An arginine on a loop of the target, an SprT-like protein from an uncultured Caudovirales phage, meets aspartates on the starting nanobody. Other loop residues, a strand and helices rich in acidic side chains complete the site.

Target: MKTNTKPLIPRLIRVGNKRYSVEVIEALLDKQQLGRIQYGEQRIQIGMRNGVTNRKRSAADVRDSFWHELVHAILYDMGRHNLNRDEAFVLAFASRLSTAIDSARF

Starting binder: QVQLQESGGGLVQAGGSLRLSCAASGNIFSIYDMGWYRQAPGKEREFVASIYSDGDTAYADSVKGRFTISRDNAKNTVYLQMNSLKPEDTAVYYCAVLLRVSLYGHRLSVYWGQGTQVTVSS

A model of the two together, with the target as the first chain:
């Protein structure tokens, strides 16, 4: 049996001293959202579908959105709010983080 | 910002062919999906074809077997090869591009081209 080489999206993850719930749901209410973070509620939600086309997303694409929201959670915890609002930085960093982790060999 | 430049439209006889191009330029980090839509006078805009980030494609029933969508990721360009054209294909053709953006979480943003006229005479 081959080992699983891709990380699973957790249901719970700790960032600093806060615990975030993580849900992968069929679709977000806002059709243009791929992922959502609510800092006060400590909640991350990732959509399984592209709400614009209603297509099911690949597992890799769903994982990419999870890392994107986790980067937001981390930057928020660090107090780096200007960087957290920097759309270009978060997109580039999270995308590269996701592909790096997906490519890892053990 | 993102700009879409459509080209390749024009007048053609029924049975002929045209190739539409749409090049996306500007501050592009990640293109998600690309597609073509069309609007005939007095009608609602309708789906024609899509090509997704994984290379998969979808077509409206009315164009299957006659139209082929493709993309060149190096040029951020989507193409629509239109063969066996019919007068019913007469419309303004619009390119649409979905980009990943970050604003209160991970989002998609839709950009539309200005449109290119395709006229198929009988």
């Amino acid at each position: 049996m081959k080992t699983n080489t891709k990380p699973l999206i957790p249901r719970l993850i700790r960032v600093g001293n806060k615990r975030y719930s993580v849900e992968v749901i069929e679709a977000l209410l806002d059709k243009q959202q791929l992922g959502r973070i609510q800092y006060g509620e400590q909640r991350i939600q990732i959509g399984m579908r592209n709400g614009v086309t209603n297509r099911k997303r690949s597992a890799a694409d769903v994982r990419d959105s999870f890392w994107h929201e986790l980067v937001h959670a981390i930057l928020y915890d660090m107090g780096r709010h200007n960087l957290n609002r920097d759309e270009a930085f978060v997109l580039a960093f999270a995308s590269r983080l996701s592909t790096a982790i997906d490519s890892a060999r053990f | 910002q993102v700009q879409l430049q459509e080209s390749g439209g024009g007048l053609v006889q029924a049975g002929g062919s045209l190739r539409l191009s749409c090049a996306a330029s500007g501050n592009i980090f990640s293109i998600y999906d690309m597609g073509w839509y069309r609007q005939a006078p007095g009608k609602e805009r309708e789906f024609v074809a899509s090509i997704y980030s994984d290379g998969d494609t979808a077509y409206a029933d009315s164009v299957k077997g006659r139209f082929t969508i493709s993309r060149d990721n190096a040029k951020n360009t989507v193409y629509l090869q239109m063969n066996s054209l019919k007068p019913e294909d007469t419309a303004v053709y619009y390119c649409a591009v979905l980009l990943r953006v970050s604003l209160y979480g991970h989002r998609l943003s839709v950009y539309w081209g200005q449109g290119t006229q395709v006229t198929v005479s009988s």

Every structure and outcome here is computed, not measured. Numbering is sequential along each chain, with no antibody scheme. Mutations are always in the binder, and each variant is compared with its parent, the best design so far.

## Variant 1

Does D56W/V101Y cost us anything in binding?

Prediction: Yes, binding falls. In the parent, CDR2's D56 forms a salt bridge with target R55, and CDR3's V101 grazes target L91. The variant cannot be placed reliably, so lost charge and added bulk are only possible causes.

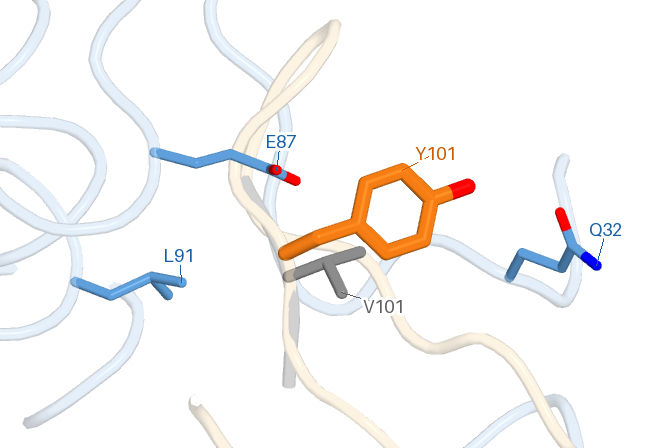
V101Y with target Q32, E87 and L91 (old side chain gray, new orange, target blue). Here and below, any dashes link polar atoms that lie close in one sampled model; only those that persist from model to model count as bonds in the text.

## Variant 2

True or false: relative to the parent, V110W would favor binding.

Prediction: True. In CDR3, valine rests against target V52, whereas tryptophan also covers T53, plausibly burying more surface. Binder D33 and H106 gain hydrogen bonds to target T53 and E69, respectively, though binder R100 loses its salt bridge to target D61. V110W is carried forward.

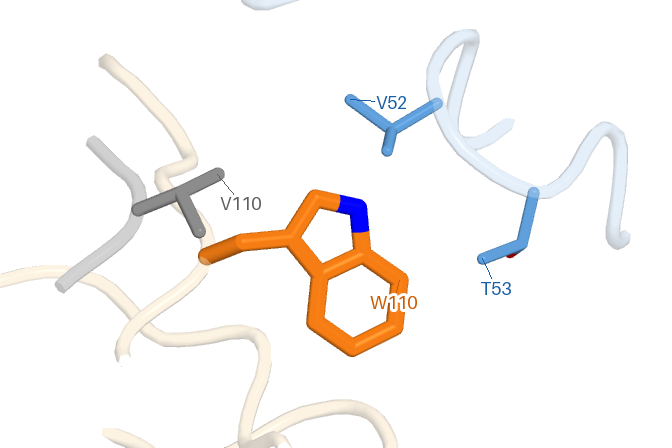
V110W with target V52 and T53.

## Variant 3

Does the A58D/V101S variant enhance binding?

Prediction: Yes, it does. Neither residue at CDR2 position 58 makes a lasting contact here, and serine at 101, like valine, only grazes target L91. The contacts leave the gain unexplained. Both mutations are kept.

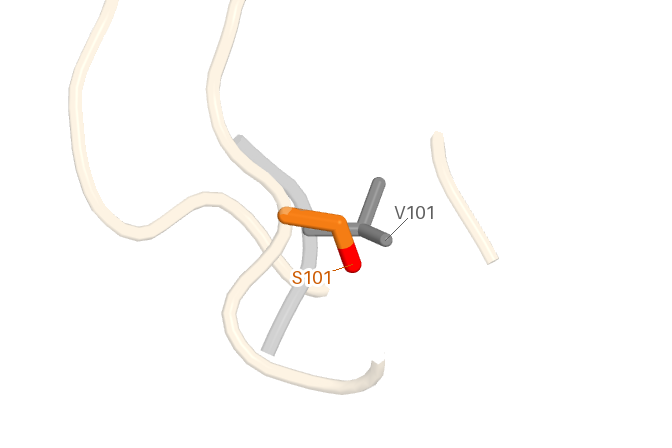
V101S, with no target residue near enough to draw.

## Variant 4

So if I introduce G105Y, does binding go down?

Prediction: Yes, it drops sharply. This CDR3 glycine lightly touches target H68, E87 and L91. Tyrosine lies against E87, but neighboring binder H106 loses its hydrogen bond to target S65 and its packing with L34 and E69, suggesting crowding. Binder R100 also nears the like-charged target R57.

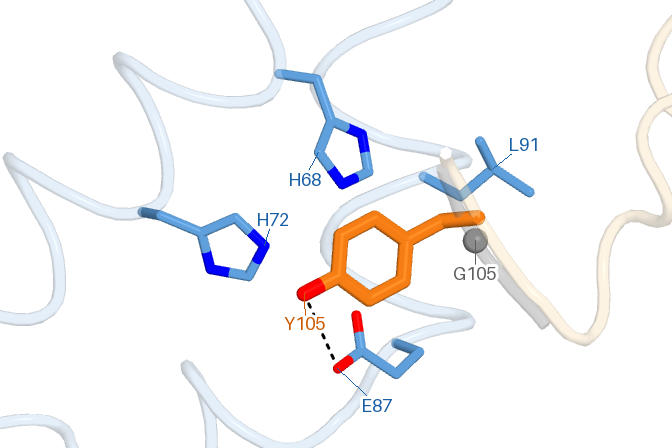
G105Y with target H68, H72, E87 and L91.

## Variant 5

Does R107K do anything to binding at all?

Prediction: Not really, it is about neutral. Lysine preserves this CDR3 position's charge and packing against target Q32, but loses the D30 salt bridge and Q32 hydrogen bond. Binder W110 also slips off target T53. These contacts seem dispensable here, and the parent stays.

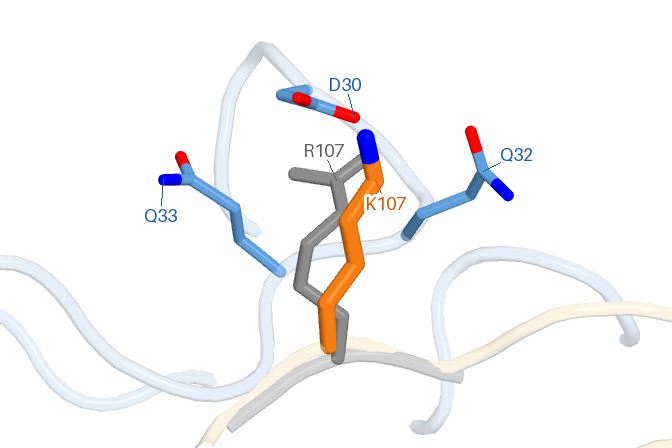
R107K with target D30, Q32 and Q33.

## Variant 6

If the binder carried G105V, would binding get stronger?

Prediction: No, it would weaken greatly. Valine presses on target L91, which glycine only brushes. Despite new contacts elsewhere, binder H106 leaves target L34 and S65, bonding to E87 instead. Since tyrosine also disturbs H106, position 105 probably needs glycine's smallness or flexibility.

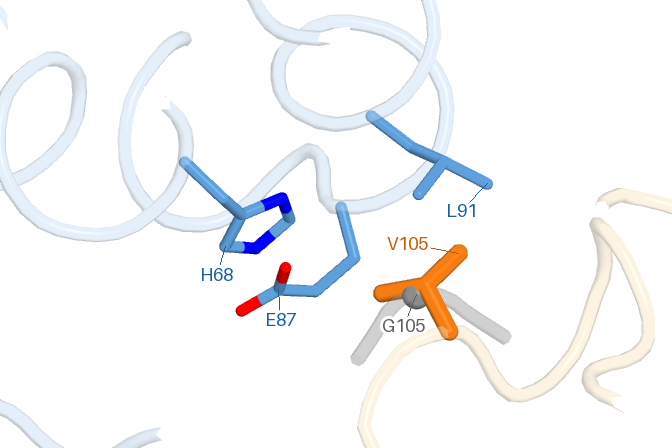
G105V with target H68, E87 and L91.

## Variant 7

Does D33M/G105Y cost us anything in binding?

Prediction: Yes, a great deal. CDR1's D33 hydrogen-bonds to target N50 and T53, a role that suits methionine poorly. No dependable structure emerges, and because G105Y alone is very damaging, D33M's share is unknown.

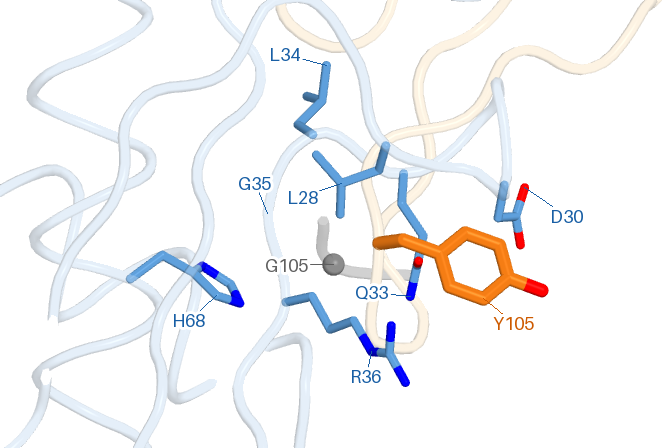
G105Y laid onto the parent's pose, with target L28, D30, Q33, L34, G35, R36 and H68.

## Variant 8

True or false: relative to the parent, F29Y/S102L would favor binding.

Prediction: True. In CDR1, tyrosine retains phenylalanine's packing against target L91 and S95, while adding packing and a hydrogen bond with D64. CDR3 position 102 merely skims target A88 and L91 either way. A hydroxyl meeting a carboxylate is a plausible explanation, but neither mutation is tested alone. Both are carried forward.

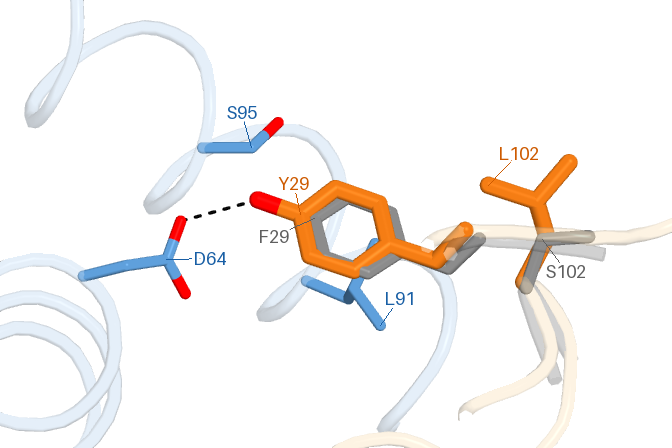
F29Y/S102L with target D64, L91 and S95.

## Variant 9

Does the R100K/L103W variant enhance binding?

Prediction: No, it reduces binding. In CDR3, lysine keeps arginine's salt bridge to target D64 but not its packing with L34, while position 103 trades a faint touch on target A88 for one on E87. Binder Y29 loses target D64 and S95, which may contribute.

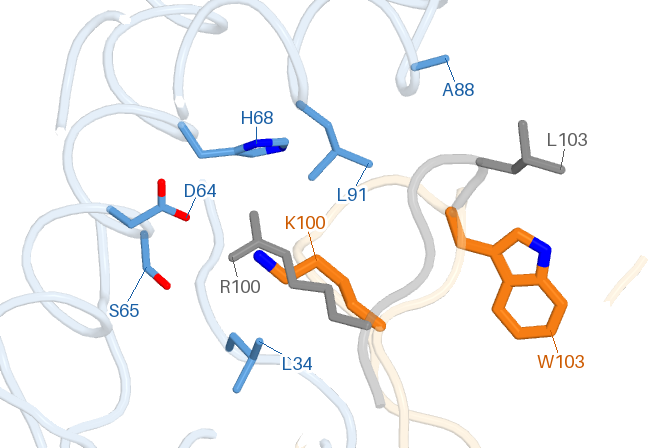
R100K/L103W with target L34, D64, S65, H68, A88 and L91.

## Variant 10

So if I introduce Y52F, does binding go down?

Prediction: No, it holds about steady. Either ring at this CDR2 position lies against target T53 and R55, so the hydroxyl appears unnecessary. The parent keeps Y52.

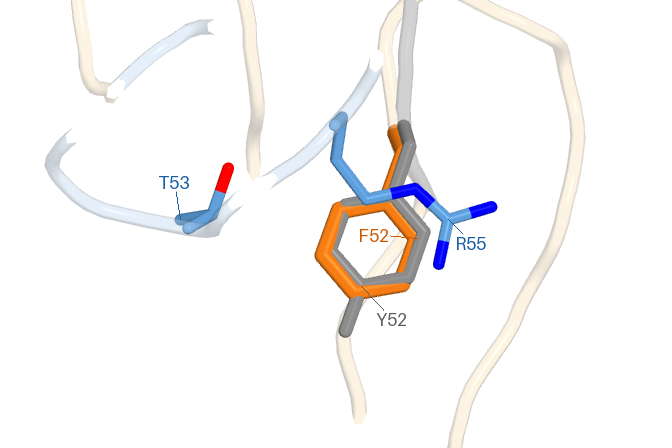
Y52F with target T53 and R55.

## Variant 11

Does Y32F do anything to binding at all?

Prediction: Yes, it weakens it. The CDR1 ring still rests on target D61, but the hydrogen bond to that aspartate disappears. The same swap that is tolerated at binder position 52 is costly here, probably because this hydroxyl has a charged partner.

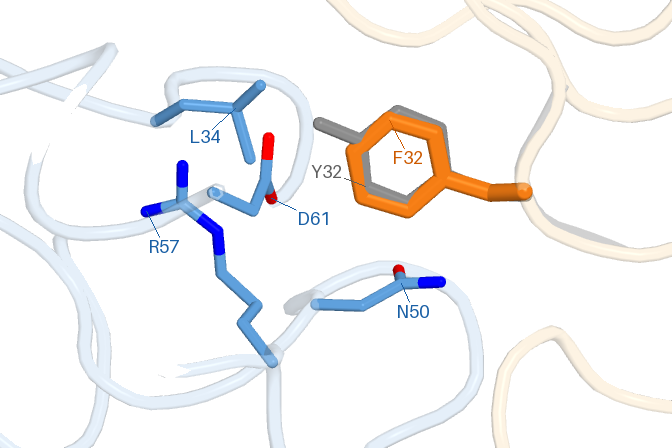
Y32F with target L34, N50, R57 and D61.

## Variant 12

If the binder carried L103W/H106Y, would binding get stronger?

Prediction: No, it would weaken markedly. Binder H106 pairs backbones with target L34, nestles against G35 and H68, and hydrogen-bonds to S65 and E69. Tyrosine retains only the H68 packing, perhaps being too large for this polar niche. Binder position 103 also loses its slight contact with target A88.

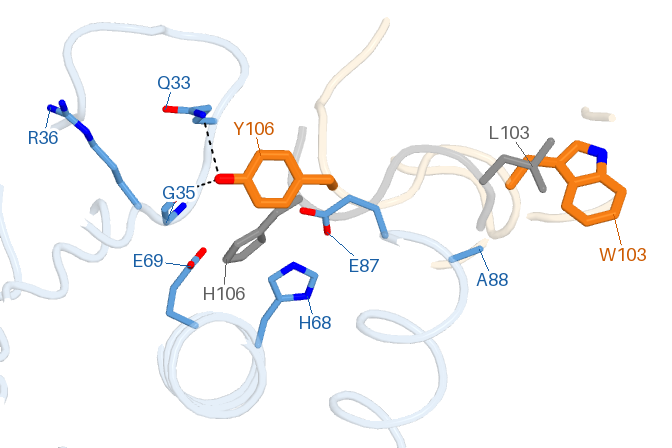
L103W/H106Y with target Q33, G35, R36, H68, E69, E87 and A88.

## Variant 13

Does Y32H/Y52I cost us anything in binding?

Prediction: Yes, the loss is large. In the parent, Y32 bonds to target D61 and Y52 covers target T53 and R55. Histidine is shorter and isoleucine lacks a flat ring, but the variant's placement is too uncertain to show what matters.

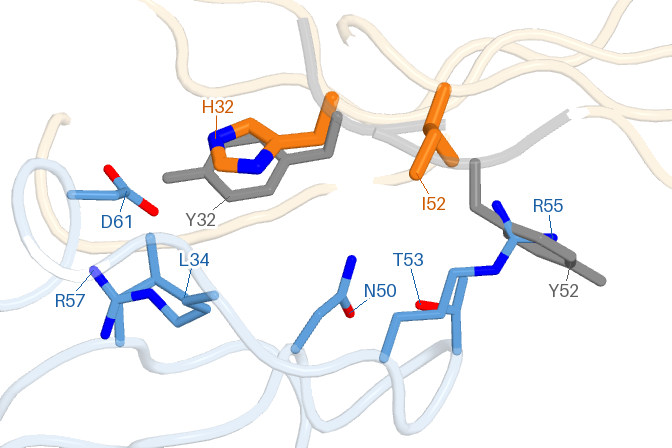
Y32H/Y52I with target L34, N50, T53, R55, R57 and D61.

## Variant 14

True or false: relative to the parent, D54E/L98P would favor binding.

Prediction: False; it would strongly disfavor binding. The binder shifts, and CDR2 position 54 swaps its salt bridge from target R55 to R63, beside A60. CDR3 position 98 leaves target V52 and only grazes N50. Binder Y29 moves from target D64 and S95 to A92 and R96. Proline may distort the loop, though either mutation could be responsible.

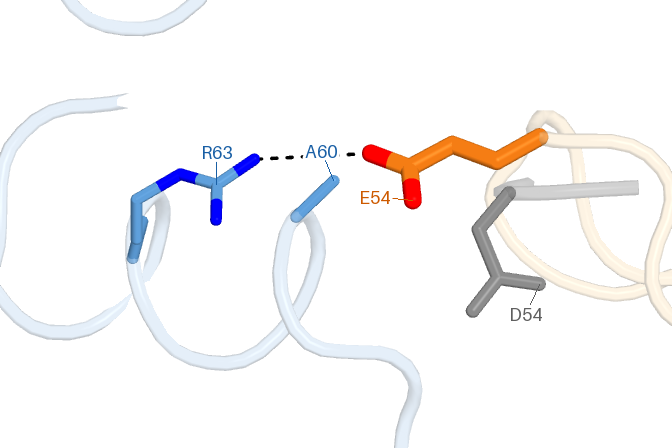
D54E with target A60 and R63, the parent laid onto the new pose.

## Variant 15

Does the R107N/L108Q variant enhance binding?

Prediction: No, it reduces binding severely. Asparagine gives up arginine's bonds to target D30 and Q32. Next along CDR3, glutamine keeps the backbone pairing with target Q32 and adds hydrogen bonds to K31 and N50, but loses leucine's packing with L34. Binder D33 also loses its hydrogen bonds. New polar contacts apparently cannot cover these losses.

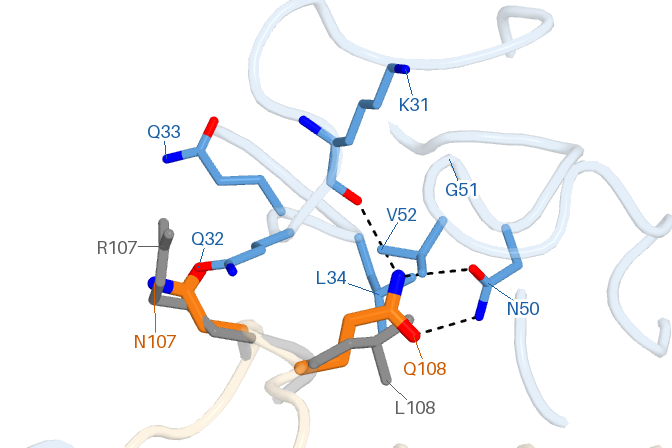
R107N/L108Q with target K31, Q32, Q33, L34, N50, G51 and V52.

## Variant 16

So if I introduce D58S/H106Y, does binding go down?

Prediction: Yes, it drops steeply. In the current parent, D58 forms a salt bridge with target R55, which neutral serine cannot replace. Binder Y106 bonds to target H68 and E87, abandoning histidine's contacts with L34, G35, S65 and E69. Both H106Y variants fare badly, implicating that mutation without isolating it.

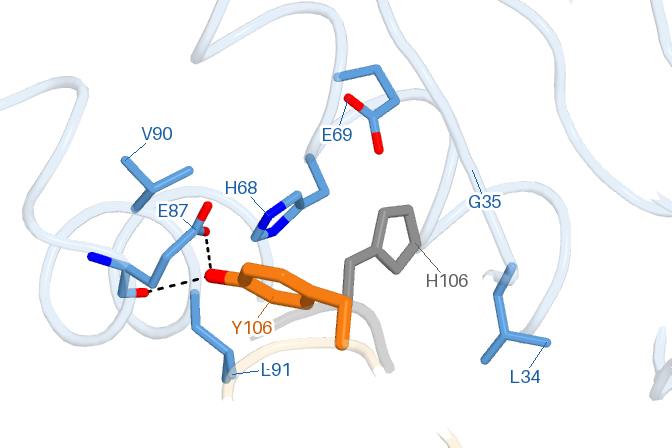
H106Y with target L34, G35, H68, E69, E87, V90 and L91.

## Variant 17

Does H106R/L108R do anything to binding at all?

Prediction: Yes, it weakens it drastically. Long, charged side chains may fit neither histidine's niche by target S65 and E69 nor leucine's hydrophobic patch on target L34 and V52. No trustworthy structure is available to confirm this.

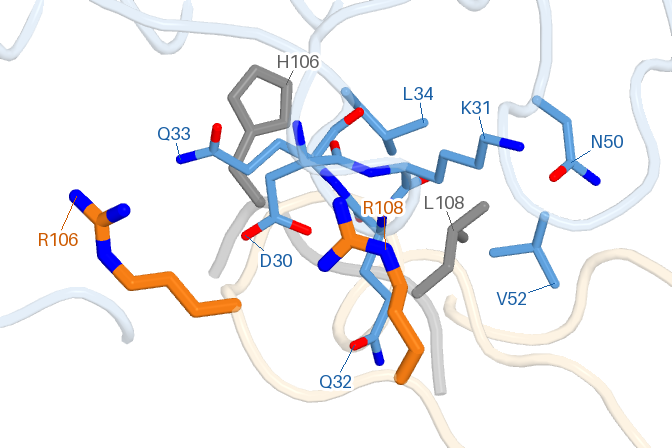
H106R/L108R laid onto the parent's pose, with target D30 through L34, N50 and V52.

## Variant 18

If the binder carried D56H/S101N, would binding get stronger?

Prediction: No, it would weaken instead. Histidine still lies against target R55, but a hydrogen bond replaces aspartate's salt bridge. Binder position 101 remains at the fringe of target L91, making the lost charge the likelier cause.

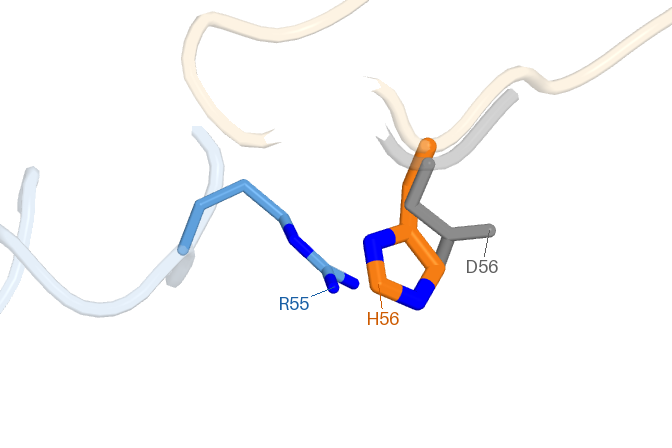
D56H with target R55.

## Variant 19

Does W110F cost us anything in binding?

Prediction: Yes, binding declines. Phenylalanine reaches target V52 but no longer T53, and binder D33, R107 and L108 also shed contacts. Since R107K loses the same ring contact without penalty, tryptophan may also help by supporting the surrounding interface.

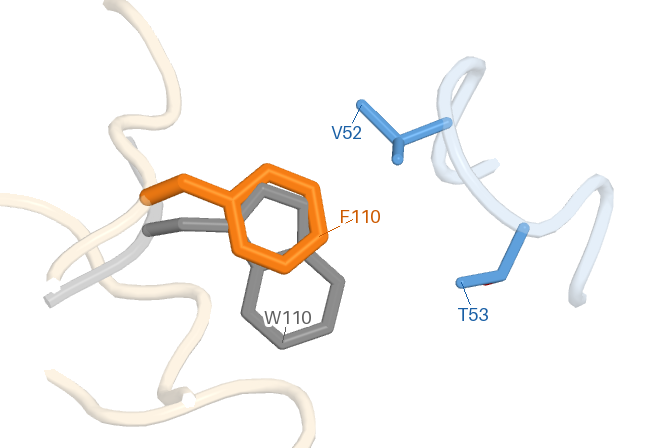
W110F with target V52 and T53.

## What the target wants

The best design carries F29Y/A58D/V101S/S102L/V110W and is predicted to bind far better than the start, with a confidently modelled interface.

Final binder: QVQLQESGGGLVQAGGSLRLSCAASGNIYSIYDMGWYRQAPGKEREFVASIYSDGDTDYADSVKGRFTISRDNAKNTVYLQMNSLKPEDTAVYYCAVLLRSLLYGHRLSWYWGQGTQVTVSS

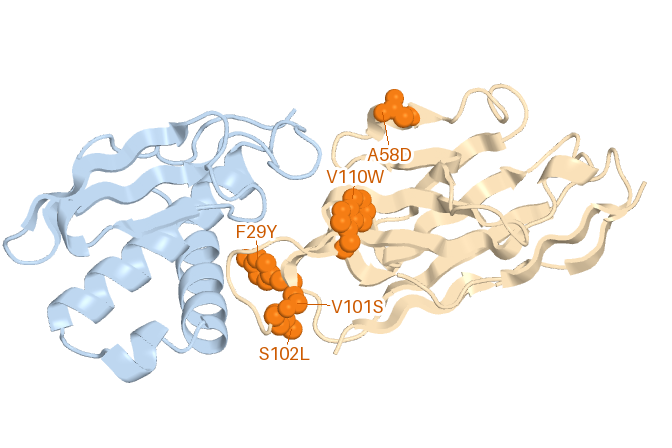
The final complex, target pale blue and binder pale orange, with mutated side chains as orange spheres.

In CDR3, the predictions favor glycine at 105, histidine at 106 for target S65 and E69, leucine at 108 for target L34 and V52, and tryptophan at 110 over target V52 and T53. In CDR1, they favor tyrosines at 29 and 32, offering hydroxyls to target D64 and D61. In CDR2, they favor aspartates at 54, 56 and 58 and an aromatic ring at 52, all around target R55.

Single mutations support the choices at binder positions 32, 105 and 110, and indicate that Y52F and R107K are tolerated. The other preferences rest on paired changes and are less certain. The predictions argue for avoiding added bulk at 105 or 106, polar or charged residues at 108, a smaller side chain at 110, loss of the hydroxyl at 32 and, tentatively, proline at 98.